# Antibody Fv variants against CbiX

The target is the cobalamin biosynthesis protein CbiX from Clostridia.

Target sequence: MKKGVVILGHGSRVTVDEANQVLIKLVERLKEKVSLEQINIDFLAPAFMNPKSQRPNLEQVVSEMVLMGAEKIIIAPAFLSNGIHIQKDIPTEIKHLKEKYRVEIKMAPHLGADPRIGDIIMERIEEVI

Starting Fv, numbered sequentially along each chain: VH: QVQLQESGPGLVKPSETLSLTCTVSGFSISDSYWHWVRQAPGKGLEWLGVIFGKGFDSYNTPFTSRLTISVDTSKNQFSLKLSSVTAADTAVYYCARASAAEGVHWGQGTLVTVSS VL: EIVLTQSPDFQSVTPKEKVTITCRASQSVRTQLHWYQQKPDQSPKLLIKHASTLESGIPSRFSGSGSGTDFTLTINSLEAEDAATYYCQQPYSNPHTFGQGTKLEIK

A model of the two together, with the target as the first chain:
């Protein structure tokens, strides 16, 4: 059984595509980690909610994985907080994609107030304090 | 919308390295999985491999020692290198992008002949 | 590696007739089987995905069925333009493999 993981970000307009590059770089680092630790994930890719980013949206990424044989897909929101996207937009889209592509899809929790995120914030504060 | 075009030498000598480049337009190379497929004259299709950034390339088992697929984001290209070629590597080579939503977009294909 | 065996290798068919092509996998691929059409000197074209889902823009005379190891591509009321070679393909297990092909000619 092939498994896909989609790292889902909001995305920025194409005119500020540098912001989109952050998620792309993060996903490249995650791919290296998955390979080094031999984690059982066959596909790993970013997706972007903002249509003006001109980067792949959730359906484009899911449909690519499905044609390559993915039977289970995990959506991992790269969101700090639980806003309308987590509560409504993403679950609605997941329901449509499950029906259209007949694939198992689950949503992982958002990032939240993870202590490791706090550690990163403190490091950034210390760089300018 | 997405267009793919293969380029490279049409003739390669035995024991040398076959090198092809696929130029992509209408889509960012950073945003997809990219495939190489070949077809020997009068024969069926053979999947060679796929790439999407580092760490997620996958090669057909017989080719793992000879085949390298790589990406050049600055030129929006991906490439294939197949070392130690023989006449058995003579084929039409296709690059492709595939999704269930948009179907399969193929390059035109390029014939590579391995001959002295 | 999963071997896909198509039948027949070749068939000469009268227009308007029904054509059936089979694909047998050496082990189960569930519904992870795609069908392609290839005309001479052209790139392959996706017809059917996941055993039975018709690709957008493909005529409804094409249909697919099956699961596990036994799959069928059906062309109902064959047309002259359907003369081509047809391939099944599985992405279920690496390496992705293709059947050997079925060549259809029109009488």

Every structure and binding outcome here comes from prediction, and none from measurement.

## Step 1

The first replacements are heavy-chain F to E at position 56 and light-chain P to Y at position 91. Predicted binding is greatly reduced, and the starting design remains the parent sequence. Heavy-chain F56 rests against target K31, V34, D42 and F43, while light-chain P91 meets target K2, M68 and G69. The variant cannot be placed reliably. A carboxylate near target D42 or a bulky ring at position 91 could be responsible.

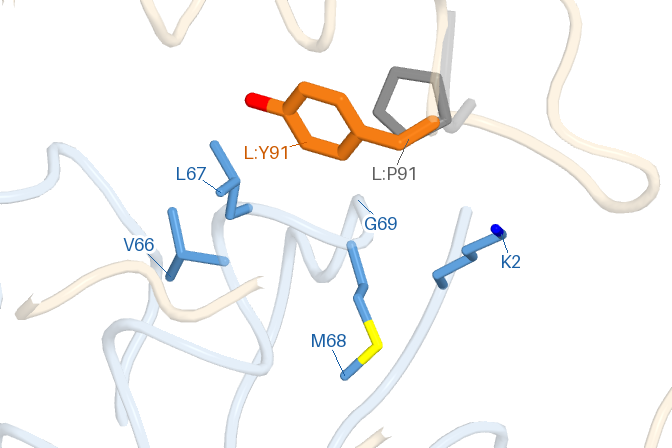
Light-chain P (gray) to Y (orange) at position 91, overlaid on the earlier pose, with target K2, M68 and G69 in blue. In every panel, a dashed line is a polar contact in that particular model; a bond that most other predictions lack is treated as absent in the text.

## Step 2

The heavy chain takes G to V at position 55 and S to K at position 58. The modelled interface improves greatly, and both enter the parent sequence. The old residues hardly engage the target. Now V55 lays nonpolar surface against target V27 and E28, and K58 pairs with the charge of target D42 and hydrogen-bonds to its backbone. Heavy-chain Y33 also exchanges target F43 for A45 and M65. The contributions of the two replacements cannot be separated.

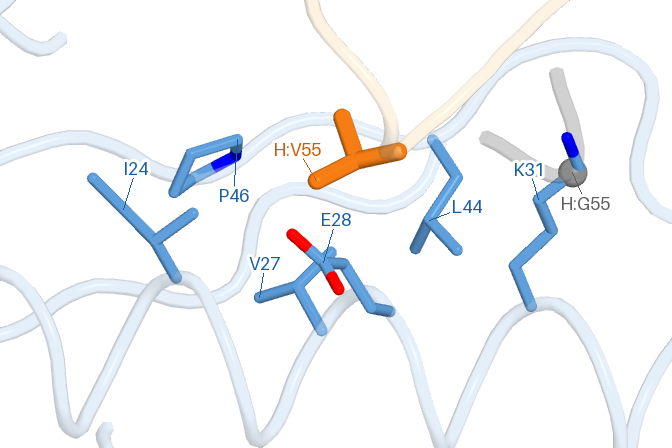
Heavy-chain G to V at position 55, with the old binder overlaid on the new pose, near target V27 and E28.

## Step 3

Heavy-chain D to W at position 31 leaves predicted binding essentially unchanged and is not kept. The salt bridge to target R55 goes, but packing against R55 and P56 survives, as does a backbone hydrogen bond to target Q60. The charge appears dispensable here.

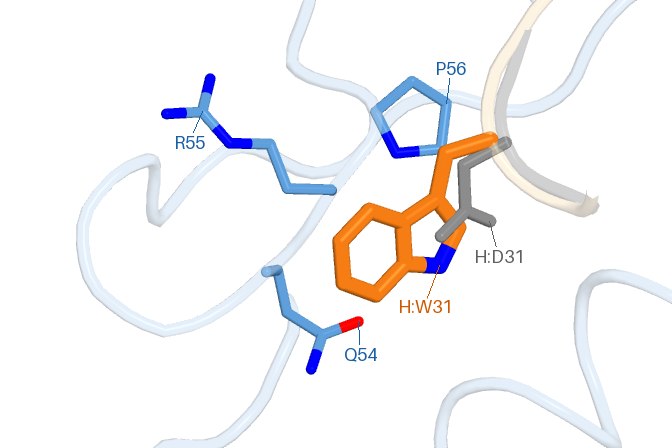
Heavy-chain D to W at position 31, with target Q54, R55 and P56.

## Step 4

Heavy-chain V to M at position 50 is disfavored by the calculation, so valine stays. V50 contacts target M68, whereas methionine reaches target F43. Heavy-chain Y33 loses target A45 and M68, and heavy-chain K58 loses its hydrogen bond to the target D42 backbone. The longer side chain probably unsettles its neighbours.

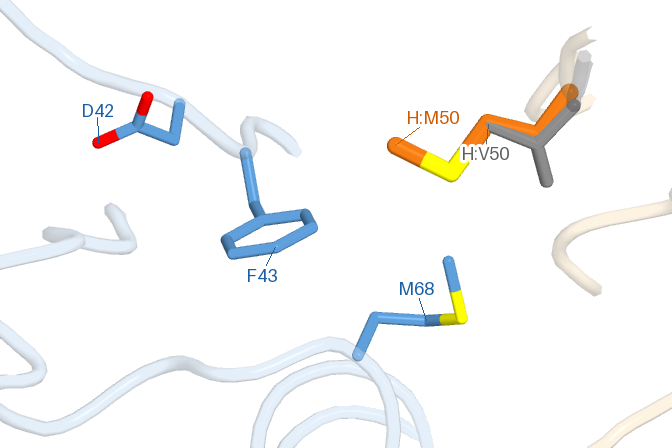
Heavy-chain V to M at position 50, with target D42, F43 and M68.

## Step 5

With heavy-chain F to M at position 56 and light-chain Y to F at position 92, the modelled interface deteriorates sharply, and neither is kept. The F56 ring covers target D42, F43 and L44, while methionine finds no lasting contact. Light-chain residue 92 only grazes target K2 and E71 in either form. Losing the heavy-chain ring is thus the likelier cause, although it is not tested alone.

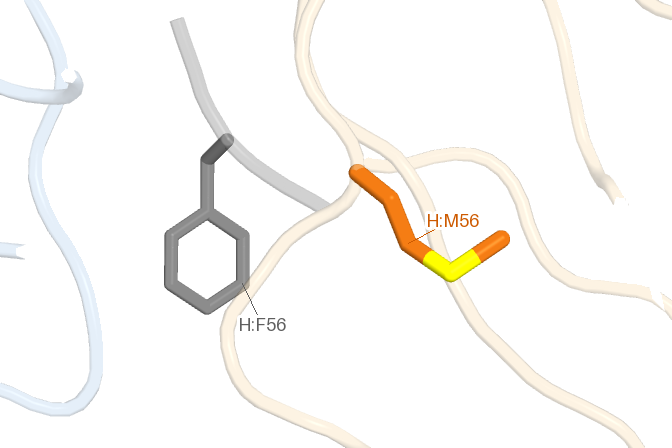
Heavy-chain F to M at position 56, with the old binder overlaid on the new pose.

## Step 6

Next come heavy-chain Y to F at position 33 and K to N at position 58. The variant is predicted to bind far worse and is dropped. Its placement is uncertain, but phenylalanine lacks the hydroxyl that presumably bonds to the target L44 backbone, and asparagine cannot form the salt bridge to target D42. Either loss could matter.

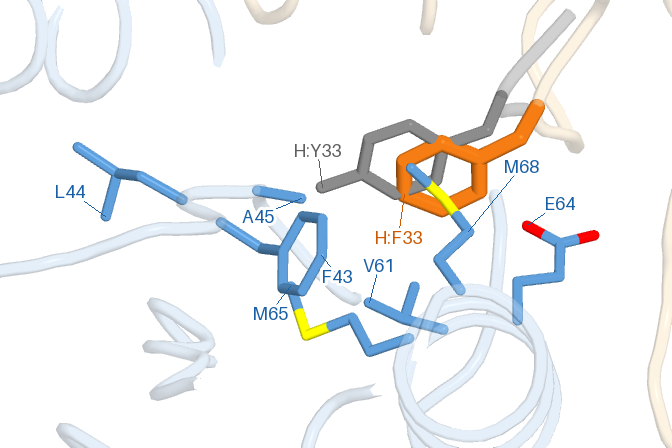
Heavy-chain Y to F at position 33, with target L44, A45, E64, M65 and M68.

## Step 7

Light-chain R to Q at position 30 is strongly disfavored by the calculation, and arginine stays. R30 forms a salt bridge with target E71, and with the shorter, neutral glutamine no dependable binding mode emerges. Because this replacement comes alone, it suggests that the charge pair is an important anchor.

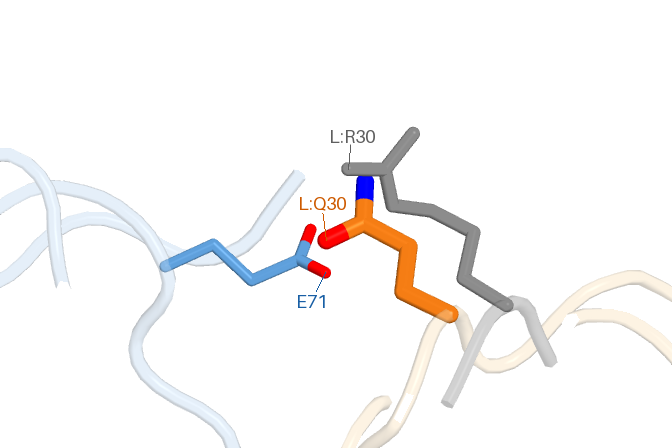
Light-chain R to Q at position 30, overlaid on the earlier pose, beside target E71.

## Step 8

Heavy-chain F to R at position 52 is combined with heavy-chain K to L at position 58. Predicted binding is severely reduced, and the parent sequence stands. F52 lies against target A45 and P46, a nonpolar patch that seems ill suited to arginine, and leucine cannot pair with target D42. With no trustworthy model of the complex, both explanations remain open.

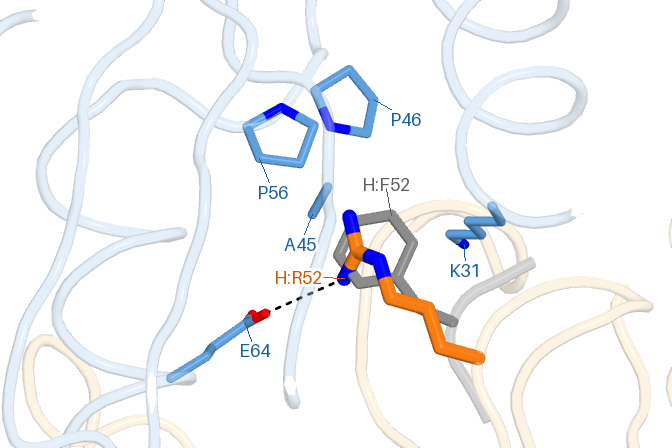
Heavy-chain F to R at position 52, with target K31, A45 and P46.

## Step 9

This step pairs heavy-chain A to R at position 100 with light-chain R to G at position 30. The design is predicted to bind far worse and is set aside. Heavy-chain A100 fits against target S63 and Y101, sharing a backbone hydrogen bond with S63. The variant has no settled orientation. Arginine may crowd that site, but step 7 suggests that losing the salt bridge to target E71 could be enough.

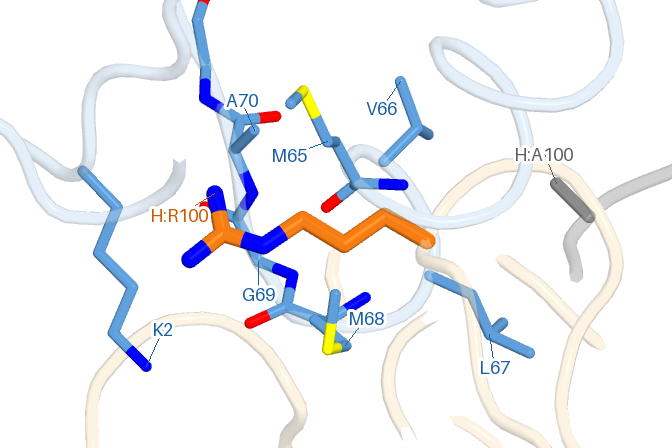
Heavy-chain A to R at position 100, overlaid on the earlier pose, with target K2 and M65 through E71.

## Step 10

After heavy-chain D to Y at position 31, predicted binding is about the same, so aspartate remains. Tyrosine keeps the contacts with target R55, P56 and Q60, gives up the salt bridge and reaches target I24. As with tryptophan, aromatic packing may make up for the missing charge.

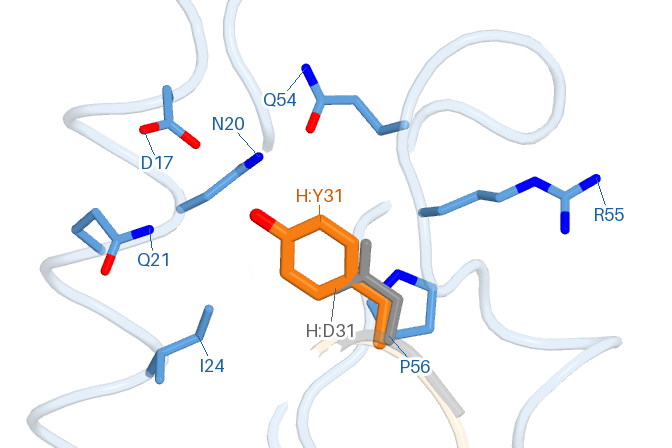
Heavy-chain D to Y at position 31, with target I24, R55 and P56.

## Step 11

Light-chain H to D at position 96 is favored by the calculation and joins the parent sequence. A hydrogen bond to target K2 becomes a salt bridge, plausibly a better match for lysine's positive charge. Light-chain K49 also picks up target L67, but it does so in steps 3 and 10 without net benefit, which points to the new charge pair.

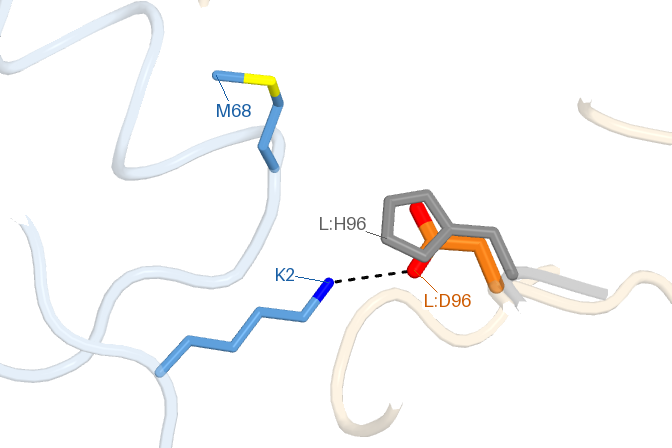
Light-chain H to D at position 96, with target K2 and M68.

## Step 12

Heavy-chain S to G at position 30 and light-chain S to T at position 52 leave predicted binding much as it was, and neither is retained. The heavy-chain serine only brushes target R55, and neither glycine nor either light-chain residue holds a target contact. Heavy-chain D31 loses its packing against R55, apparently at little cost.

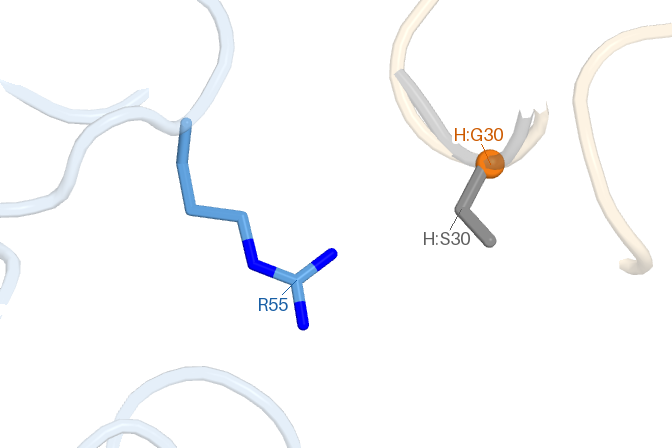
Heavy-chain S to G at position 30, beside target R55.

## Step 13

With heavy-chain S to T at position 32, the modelled interface deteriorates, and serine stays. Both residues hydrogen-bond to target E64, so the cost seems indirect. Heavy-chain D31, Y33 and K54 lose contacts with target Q60, M65 and E28, respectively. Threonine's extra methyl group may shift a closely fitted loop.

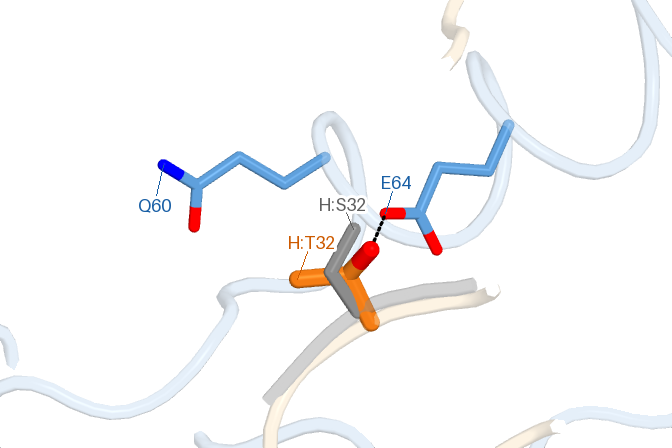
Heavy-chain S to T at position 32, with target Q60 and E64.

## Step 14

The heavy chain receives S to N at position 32 and V to W at position 104. The calculation strongly disfavors the pair, and the parent sequence is unchanged. S32 bonds to target E64, while V104 only skims target L67. Both replacements add bulk and might distort the fit, but the variant docks too uncertainly for contacts to explain the result.

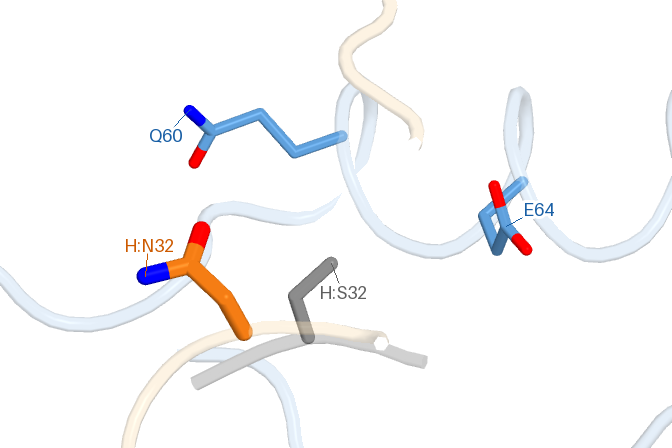
Heavy-chain S to N at position 32, with target Q60 and E64.

## What the predictions favor against CbiX

The best design carries heavy-chain V55 and K58 and light-chain D96, and is predicted to bind far better than the start.

Final sequence: VH: QVQLQESGPGLVKPSETLSLTCTVSGFSISDSYWHWVRQAPGKGLEWLGVIFGKVFDKYNTPFTSRLTISVDTSKNQFSLKLSSVTAADTAVYYCARASAAEGVHWGQGTLVTVSS VL: EIVLTQSPDFQSVTPKEKVTITCRASQSVRTQLHWYQQKPDQSPKLLIKHASTLESGIPSRFSGSGSGTDFTLTINSLEAEDAATYYCQQPYSNPDTFGQGTKLEIK

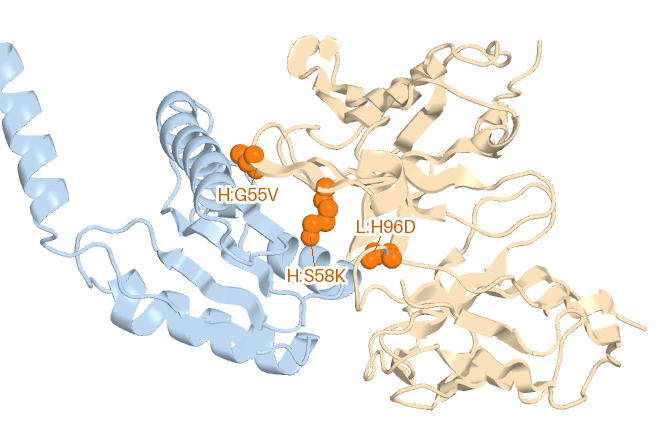
The final complex, with the target pale blue, the binder pale orange and side chains that differ from the start as orange spheres.

The predictions favor complementary charges: light-chain R30 against target E71, light-chain D96 against target K2, and heavy-chain K58 against target D42. Single replacements support the light-chain pairs, while the evidence for K58 comes only from combinations. Not every salt bridge is needed, since heavy-chain position 31 accepts W or Y about as well as D.

For packing, the preferred heavy chain has F52 on target A45 and P46, F56 along target D42 to L44, and compact valines at 50 and 55, on target M68 and V27 respectively. Heavy-chain Y33 bonds to the target L44 backbone and rests on the helix bearing E64, M65 and M68. The aromatic residues and V55 are varied only in pairs, so their individual importance is inferred.

Overall, the calculations favor keeping those rings and the three charge pairs, and avoiding extra bulk at heavy-chain positions 32 and 50, where even conservative replacements cost neighbouring contacts.